A nanobody against a Thioalkalivibrio cupin domain

The target was a cupin type-2 domain-containing protein from the bacterium Thioalkalivibrio. Its site consisted mainly of β-strands, bordered by loops and the N-terminal segment.

Target sequence: MATRHARPGEVVDLATWGDELPGAHSKTIAKQTHMELARIVLRAGESWEAHRVDGPLVFQCLSGRFRFRVGSEDRLLTAGQLLYLQGGEVHAVHAQTDATALLTILFT

Starting nanobody sequence: QVQLVESGGGLVQAGGSLRLSCAASGSISDEDRMGWYRQAPGKQRELVAAIILSGITVYADSVKGRFTLSRDNAKNTVYLQMNSLKPEDTAVYYCNVFKDRDYWGQGTQVTVSS

In silico complex, binder last:
């Protein structure tokens, strides 16, 4: 079966979503013309390389602890916290613990 | 079905470099995770580097700044450039693709002598 995306109106459980959200792997949940949703999984000691996207993004911590770098400044995200960025801002992410997040990217 | 063909492993002195490549056959989309894991004797298999979500690269702390993962989408191939190699990098390196499940290459040995 090819990679499944959620349909509009479908309820997605961010822990399981049936068998579609394996605990070990990041996965795209939805990819639409103007929006992408993904659940991010990083194990302790793994990092997103410095990167940027053209549209604004929201990064919401679901579990664990991330160190999020924008420019030269780090900030800590734990469960229940989020941040957003404008399009084009370079950022990097490091997992201090096993951690998960919801990523939303908007395209204009 | 995905088949993975790895190459580029070998023996190298500490401080040296190697470049691993992995060509994937079959239906691979830009959303499919591709990357490298490694397993040293007596240790669990660990992530080295992967490309996720159509272009985000993830690295383990132990290799960040020394290893670079890149992808040639036209050839469905990922490359792992390994610089400043250390004896601690000695392991079997496995190519990995995740789409509906994990697919694994046969592994290629990397040995770094001191």
């Amino acid at each position: 079966m090819a990679t499944r995306h959620a349909r509009p109106g479908e309820v997605v459980d961010l822990a399981t979503w049936g068998d579609e959200l394996p605990g070990a792997h990041s996965k795209t949940i939805a990819k639409q013309t103007h929006m992408e949703l993904a659940r991010i999984v990083l194990r302790a000691g793994e990092s997103w390389e410095a990167h940027r996207v053209d549209g604004p993004l929201v990064f919401q911590c679901l579990s664990g602890r991330f160190r999020f770098r924008v420019g030269s400044e780090d900030r800590l995200l734990t469960a229940g916290q989020l941040l957003y960025l404008q399009g084009g801002e370079v950022h990097a992410v490091h997992a201090q613990t096993d951690a998960t997040a919801l990523l939303t990217i908007l395209f204009t | 079905q995905v088949q993975l063909v790895e190459s580029g492993g070998g023996l190298v002195q500490a401080g040296g470099s190697l470049r691993l490549s992995c060509a994937a056959s079959g239906s691979i989309s830009d959303e499919d995770r591709m990357g490298w894991y490694r397993q040293a004797p007596g240790k669990q298999r660990e992530l080295v580097a992967a490309i996720i979500l159509s272009g985000i690269t993830v690295y383990a702390d132990s290799v960040k700044g020394r290893f670079t993962l890149s992808r040639d989408n036209a050839k469905n191939t990922v490359y792992l450039q390994m610089n400043s190699l250390k004896p601690e990098d000695t392991a079997v390196y496995y190519c990995n693709v995740f789409k509906d499940r994990d697919y694994w290459g046969q592994g290629t040995q990397v040995t770094v002598s001191s």

Residues are numbered sequentially along each chain, not by an antibody scheme. All structures and effects on binding were computed, not measured.

At the start, the binder's CDR2 loop ran along the target's Ser47 to Glu49, while CDR1 reached the target's His5, His25 and Lys31, and CDR3 also met His25. Each mutant was made from the current lead, the best design up to that point, and compared with it. Mutations always refer to the binder.

Mutant 1 combined Ile52Phe and Tyr59Phe in CDR2. Ile52 had grazed the target's Ser26 and Trp48, while Tyr59 had paired backbones with the target's Ser47 and rested against Glu49. Carrying both mutations, the binder was predicted to attach less firmly. No reliable pose emerged, and this mutant alone could not show which mutation was responsible.

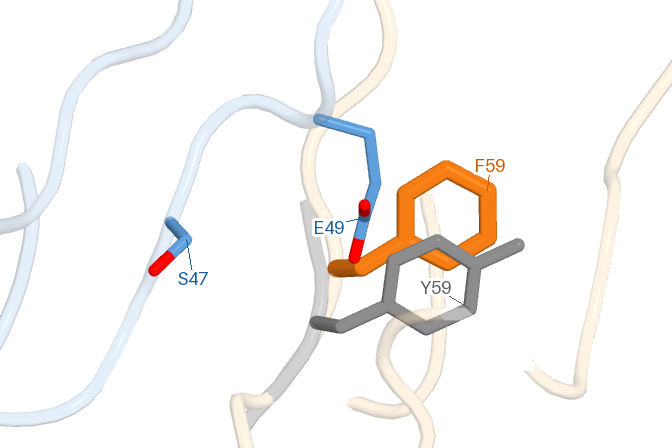
Tyr59Phe beside target Ser47 and Glu49, with the old side chain gray, the new one orange and target residues blue. Here and below, any dashes link polar atoms that lie close in one sampled model; only those that persist from model to model count as bonds in the text.

Mutant 2 paired Glu31Asp in CDR1 with Val58Ala in CDR2. Glu31 had hydrogen-bonded to the target's His5 and formed a salt bridge with its Lys31, and Val58 had leaned on target Leu42. Together they made for a worse predicted binder, with no dependable placement on the target. Both side chains became shorter, so either might have fallen short of its partners.

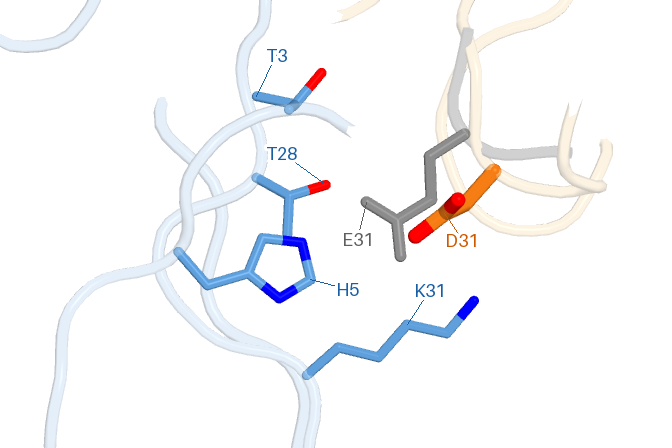
Glu31Asp with target Thr3, His5, Thr28 and Lys31.

Mutant 3 carried Phe98Glu in CDR3, where the ring had lain against the target's His25. The computed verdict was unfavorable. Glu98 formed a salt bridge with target Lys27, and the binder gained packing on target His25 and Trp48 elsewhere, but Val58 left target Leu42 and framework Lys64 left target Ser47. The ion pair apparently did not repay the lost ring and rearranged packing.

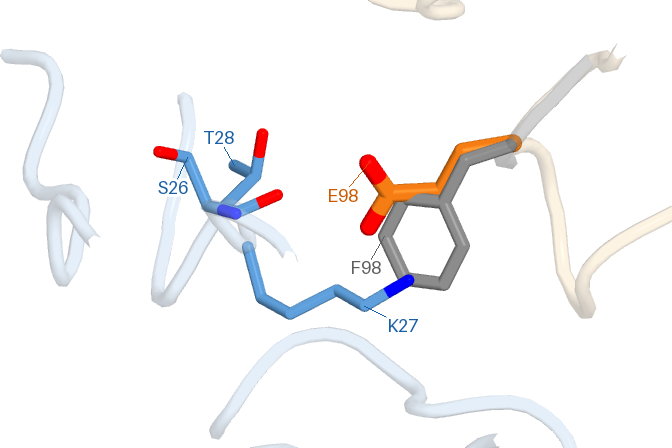
Phe98Glu near target Ser26, Lys27 and Thr28, with the old binder laid onto the new pose.

Mutant 4 tested Tyr59Phe alone, removing the hydroxyl from the residue alongside the target's Ser47 and Glu49. It ranked about level with the current lead in predicted binding. Phe59 preserved the backbone pairing and the packing, although binder Leu53 lost touch with target Ile40. The hydroxyl therefore seemed dispensable, which cast suspicion on Ile52Phe in mutant 1. Tyr59 was retained.

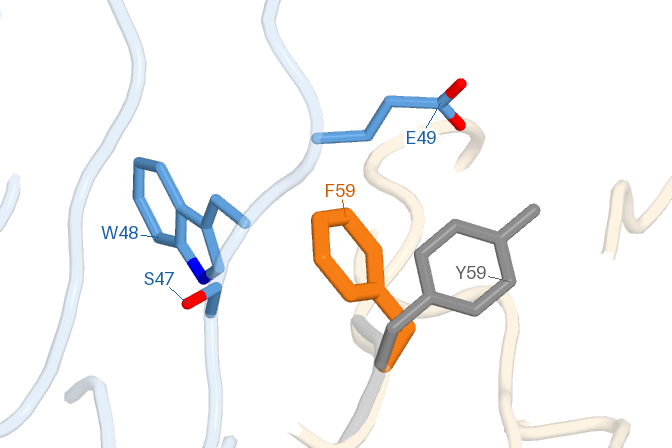
Tyr59Phe with target Ser47, Trp48 and Glu49.

Mutant 5 introduced Ile52Lys, placing a charge where isoleucine had only brushed the target's Ser26 and Trp48. Its predicted binding was judged far worse, and no credible pose was found. A residue with little direct contact can still matter: Ile52 may have supported the shape of CDR2, or occupied a space too sheltered for a charge.

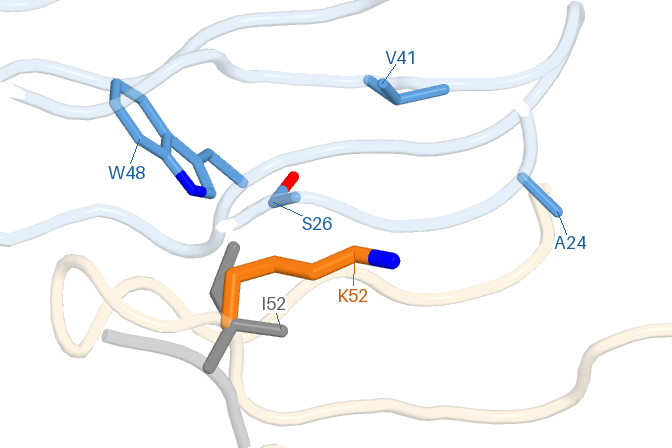
Ile52Lys laid onto the earlier design's pose, near target Ser26, Val41 and Trp48.

Mutant 6 combined Ile52Leu, at the light contact with target Ser26 and Trp48, and Tyr59Leu, beside target Ser47 and Glu49. Predicted binding fell far below that of the current lead, and the complex could not be placed with confidence. Both positions remained nonpolar enough to pack, so shape was a plausible culprit, whether isoleucine's β-branch or tyrosine's flat ring.

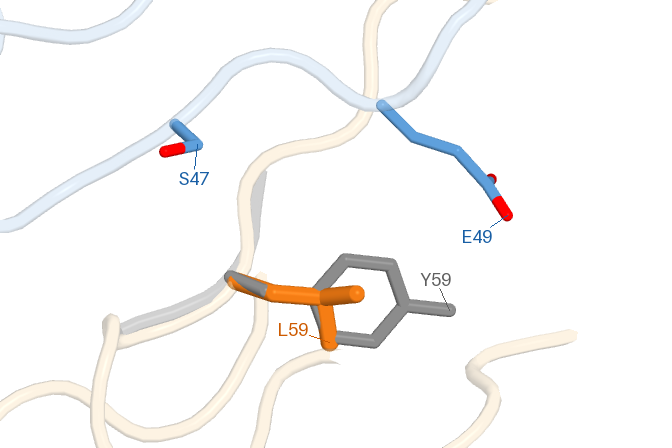
Tyr59Leu laid onto the earlier design's pose, beside target Ser47 and Glu49.

Mutant 7 carried Phe98Met, exchanging the ring against the target's His25 for a flexible chain. The binder was expected to attach with about equal firmness. Met98 packed against target Leu21 as well as His25. Set beside mutant 3, this suggested that nonpolar bulk mattered more here than aromaticity. The current lead was unchanged.

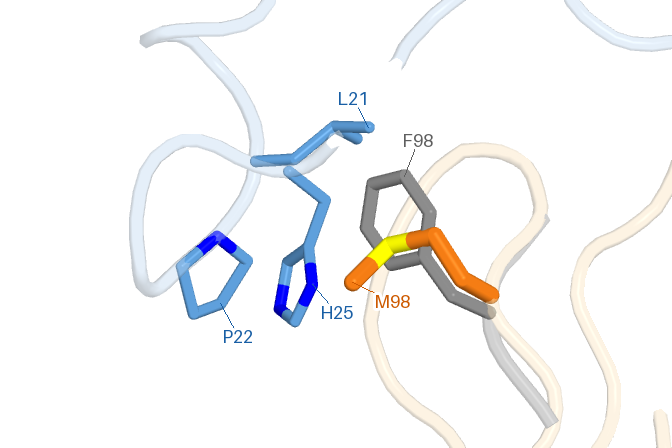
Phe98Met with target Leu21, Pro22 and His25.

Mutant 8 joined Thr57Lys in CDR2 with Phe98Trp. Thr57 had paired backbones with the target's Glu49, and Phe98 had rested on target His25. The pair made for a better predicted binder and became the current lead. Lys57 kept the backbone bond and laid its side chain against Glu49, Trp98 spanned target His25 and Lys27, and binder Ile52 settled onto target Trp48. A broader ring and a positive charge near an acid were both plausible gains, but neither was tested alone.

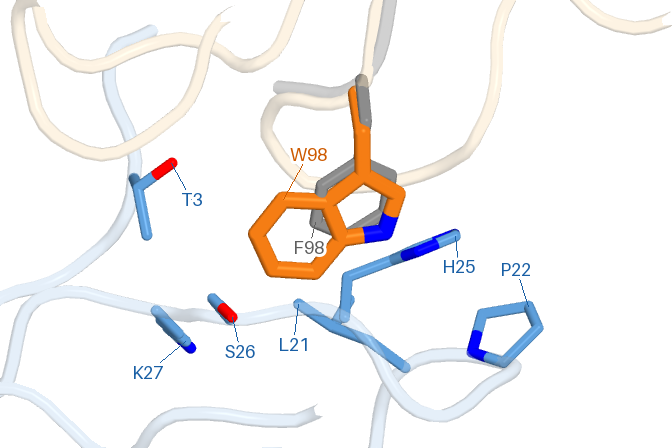
Phe98Trp with target Leu21, Pro22, His25 and Lys27.

Mutant 9 combined Tyr59Gln, next to target Ser47 and Glu49, with Asp102Tyr in CDR3, where the aspartate had hydrogen-bonded to target His25. The computed verdict was strongly unfavorable. Gln59 maintained the old contacts, but Tyr102 only skimmed target Pro22 and His25, and Trp98 lost target Lys27. The visible damage lay around CDR3, though losing the ring at binder position 59 could also have contributed.

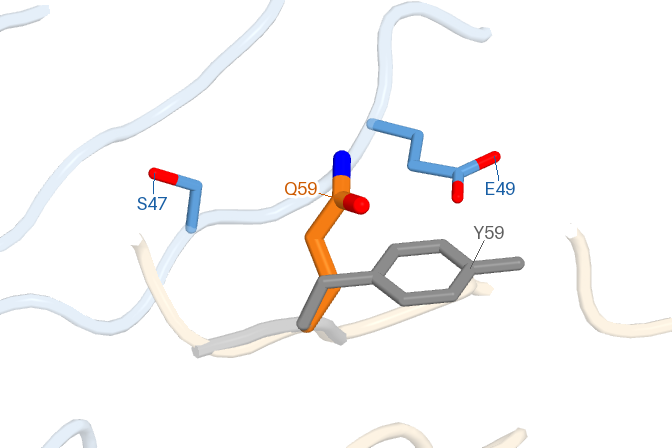
Tyr59Gln with target Ser47 and Glu49.

Mutant 10 tested Glu31Asp alone, shortening the acid that engaged the target's His5 and Lys31. It ranked below the current lead in predicted binding. Asp31 kept both the hydrogen bond and the salt bridge, but binder Leu53 came off target Lys27. The shorter side chain may have held its partners only by shifting the neighboring packing.

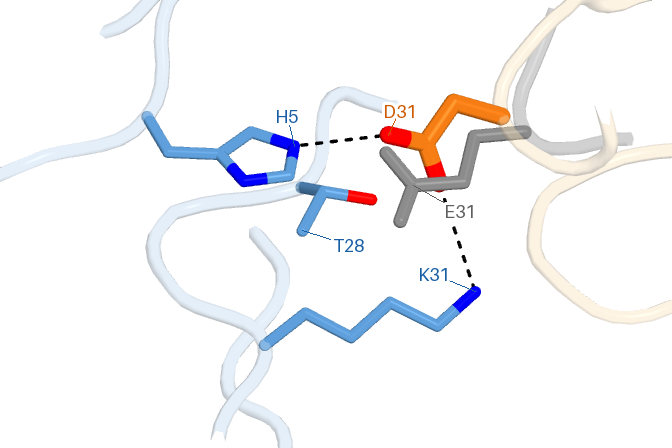
Glu31Asp with target His5, Thr28 and Lys31.

Mutant 11 carried Val58Ile, enlarging the side chain that sat on the target's Leu42. Its predicted binding was judged worse. Ile58 reached target Glu46 and Trp48 as well as Leu42, but binder Ile52 lost its packing on Trp48. The added bulk seemed to displace a neighbor in a space that valine already filled.

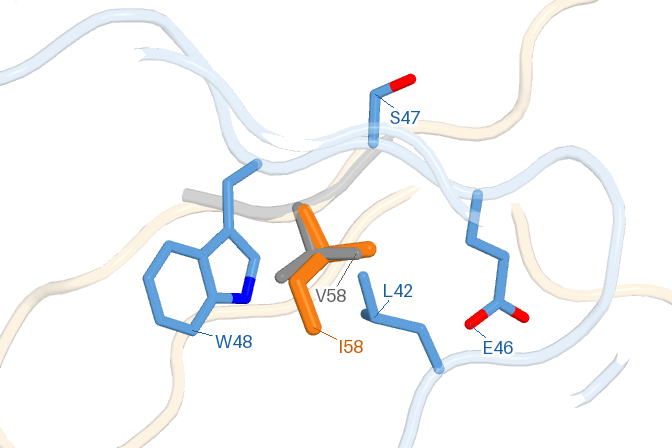
Val58Ile with target Leu42, Glu46, Ser47 and Trp48.

Mutant 12 introduced Leu53Ala in CDR2, where the leucine by then nestled against the target's Ser26, Lys27 and Ala38. Predicted binding dropped sharply relative to the current lead. Ala53 made only a glancing contact with target Glu36. Leucine had probably served as a hydrophobic anchor, covering a surface that a methyl group could not.

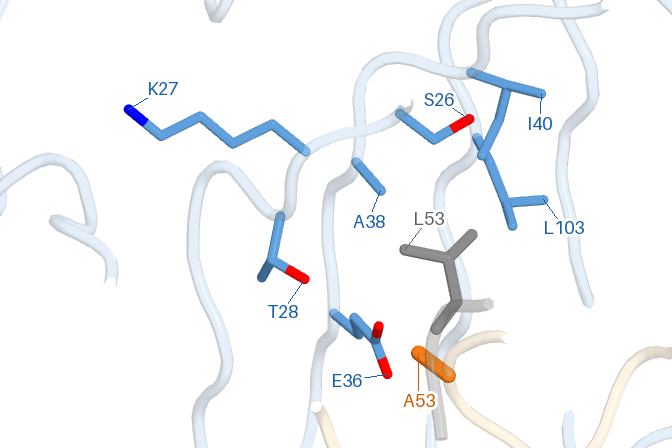
Leu53Ala with target Ser26, Lys27, Glu36, Ala38 and Ile40.

Mutant 13 carried Val58His, putting a polar ring at the contact with target Leu42. The binder was predicted to attach far less firmly, and it found no convincing pose. Histidine was presumably too bulky and polar for this spot. Together with the isoleucine result, and less directly the alanine in mutant 2, this suggested a close fit for valine.

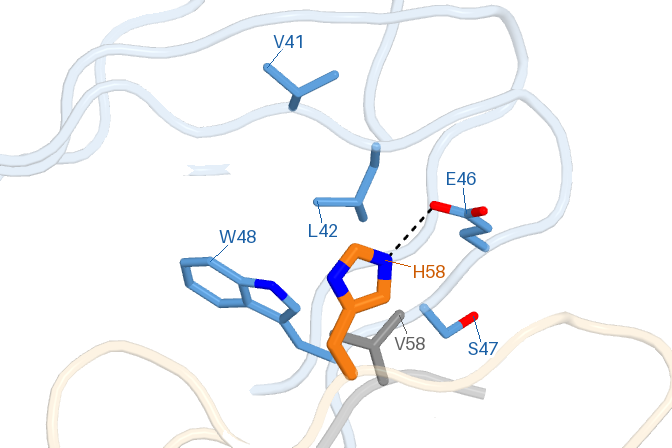
Val58His with target Val41, Leu42, Glu46 and Trp48.

Mutant 14 paired Leu53Asn with Asp100Phe in CDR3. Leu53 had packed against target Ser26, Lys27 and Ala38, whereas Asp100 had no stable partner. They made for a far worse predicted binder, without a trustworthy pose. Given mutant 12, losing the leucine could have sufficed, but the effect of Phe100 could not be separated.

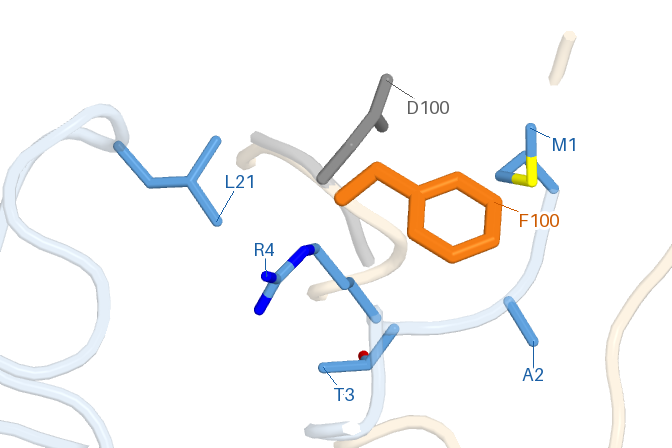
Asp100Phe laid onto the earlier design's pose, near target Met1, Thr3, Arg4 and Leu21.

Mutant 15 carried Leu53Ser, a small polar replacement at the contact with target Ser26, Lys27 and Ala38. The computed verdict was heavily unfavorable. Ser53 scarcely reached target Thr28, and binder Val58 lost target Leu42. Alanine, asparagine and serine all offered less nonpolar surface than leucine, consistent with a need for hydrophobic bulk here.

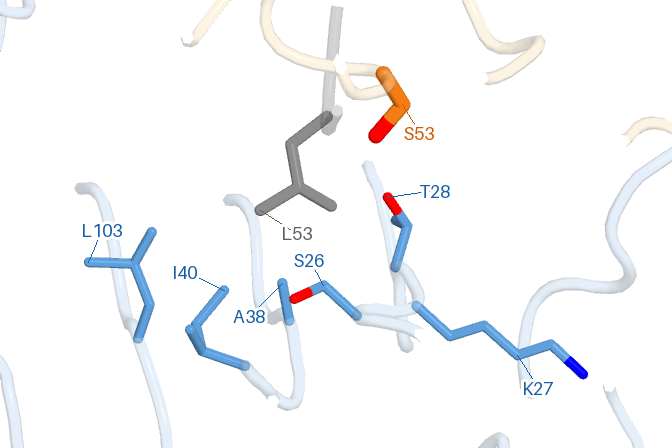
Leu53Ser with target Ser26, Lys27, Thr28, Ala38 and Ile40.

Mutant 16 introduced Asp100Ile alone, replacing an aspartate that had no lasting contact with the target. It ranked below the current lead in predicted binding. Ile100 did pack against target Met1, so the contacts did not explain the decline. Chain ends are often mobile, and touching one may have offered little in return for the lost charge.

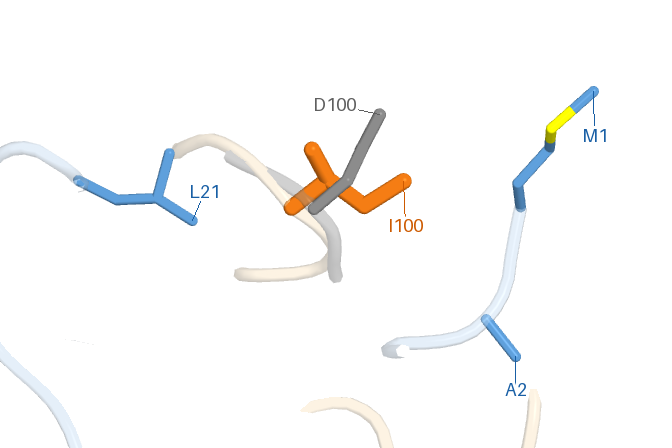
Asp100Ile with target Met1, Ala2 and Leu21.

Mutant 17 carried Ile56Leu in CDR2, where isoleucine had packed against the target's Trp48 and His51. Its predicted binding was judged far worse. Leu56 touched the same residues, while binder Ile52 lost Trp48, a modest change for so large an effect. Isoleucine's β-branch, which favors an extended backbone, may have helped hold this stretch against the target.

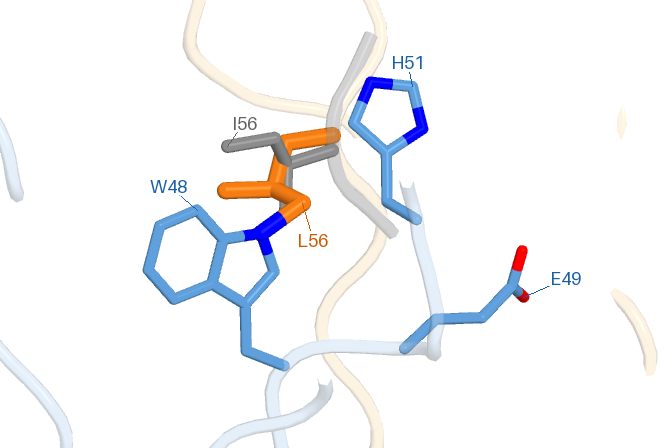
Ile56Leu with target Trp48, Glu49 and His51.

Mutant 18 introduced Ser54Leu in CDR2, where the serine had hydrogen-bonded to the target's Lys31. Predicted binding rose, and this mutant became the current lead. Leu54 packed against target Glu36 and Ile105, and binder Glu31 gained contact with target Thr28. Covering nonpolar surface was probably worth more than the hydrogen bond, for which water could compete.

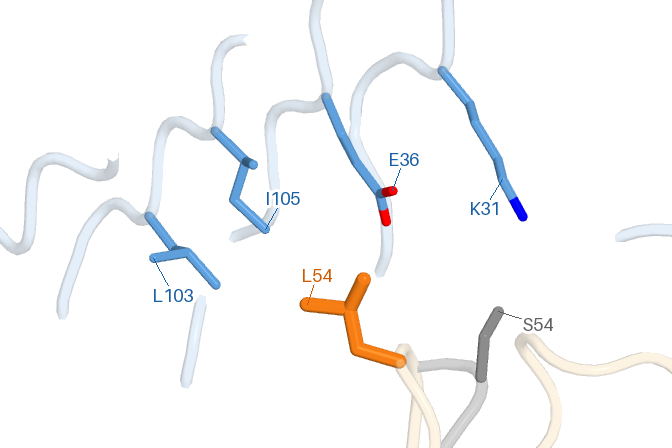
Ser54Leu with target Lys31, Glu36, Leu103 and Ile105.

Mutant 19 carried Arg33Thr in CDR1, where the arginine, initially hydrogen-bonded to the target's His25, now lay against it. The binder was predicted to attach more firmly and became the current lead. Thr33 had no persistent target contact, so no new interaction at that position explained the gain. Removing a long, positive side chain may have eased crowding around His25 or repulsion from target Lys27.

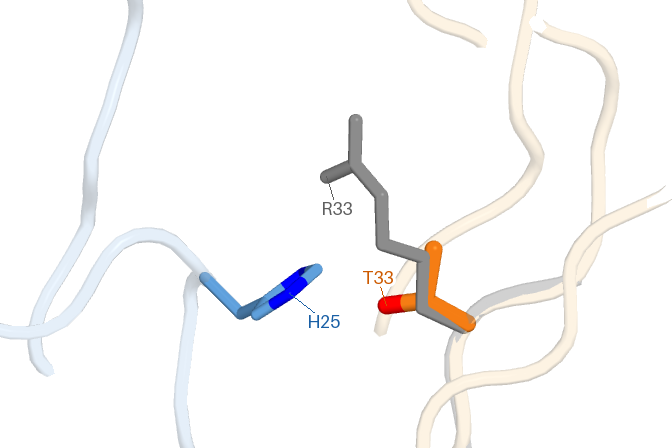
Arg33Thr with target His25.

Mutant 19 was the best design overall, carrying Arg33Thr, Ser54Leu, Thr57Lys and Phe98Trp. Its predicted binding was far better than the starting design's, with a confidently modelled interface. In that model, binder Asp30 also formed a salt bridge with target Lys31, and Asp100 hydrogen-bonded to the backbone of target Met1.

Final nanobody sequence: QVQLVESGGGLVQAGGSLRLSCAASGSISDEDTMGWYRQAPGKQRELVAAIILLGIKVYADSVKGRFTLSRDNAKNTVYLQMNSLKPEDTAVYYCNVWKDRDYWGQGTQVTVSS

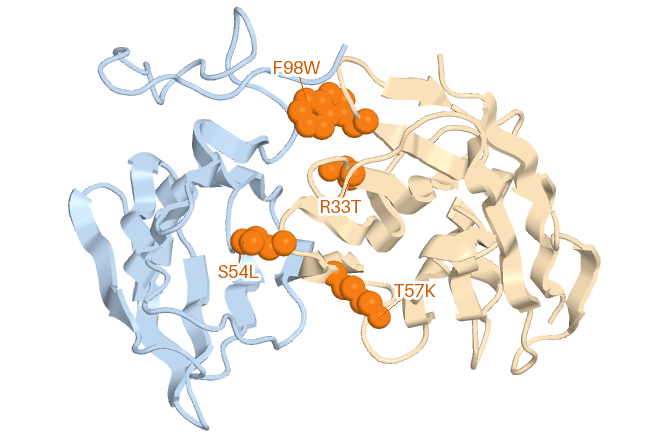
The final complex, with the target pale blue, the binder pale orange and side chains that differ from the start shown as orange spheres.

For this target, the predictions favored an interface carried by a closely fitted, largely hydrophobic CDR2. They preferred binder Leu53 against target Ser26, Lys27 and Ala38, Leu54 against Ile105, Ile56 against Trp48 and His51, and Val58 against Leu42, with Ile52 left in place. Binder positions 57 and 59 paired backbones with target Glu49 and Ser47, and tyrosine or phenylalanine served about equally at 59. Framework Leu47, Asp61 and Lys64 extended the interface over target Gly45 to Ser47.

Around that core, the predictions favored glutamate's reach at binder position 31 toward target His5 and Lys31, threonine over arginine at 33, and a large nonpolar side chain at 98 against target His25. Trp98 was favored together with Lys57. Asp100 and Asp102 were best left alone, although the latter was changed only alongside another mutation. The choices to avoid were a charge at 52, an acid at 98, small or polar residues at 53, and extra bulk at 58. Even conservative swaps at 31, 56 and 58 lowered predicted binding while preserving their own contacts, so fit appeared to matter more than simply touching the target.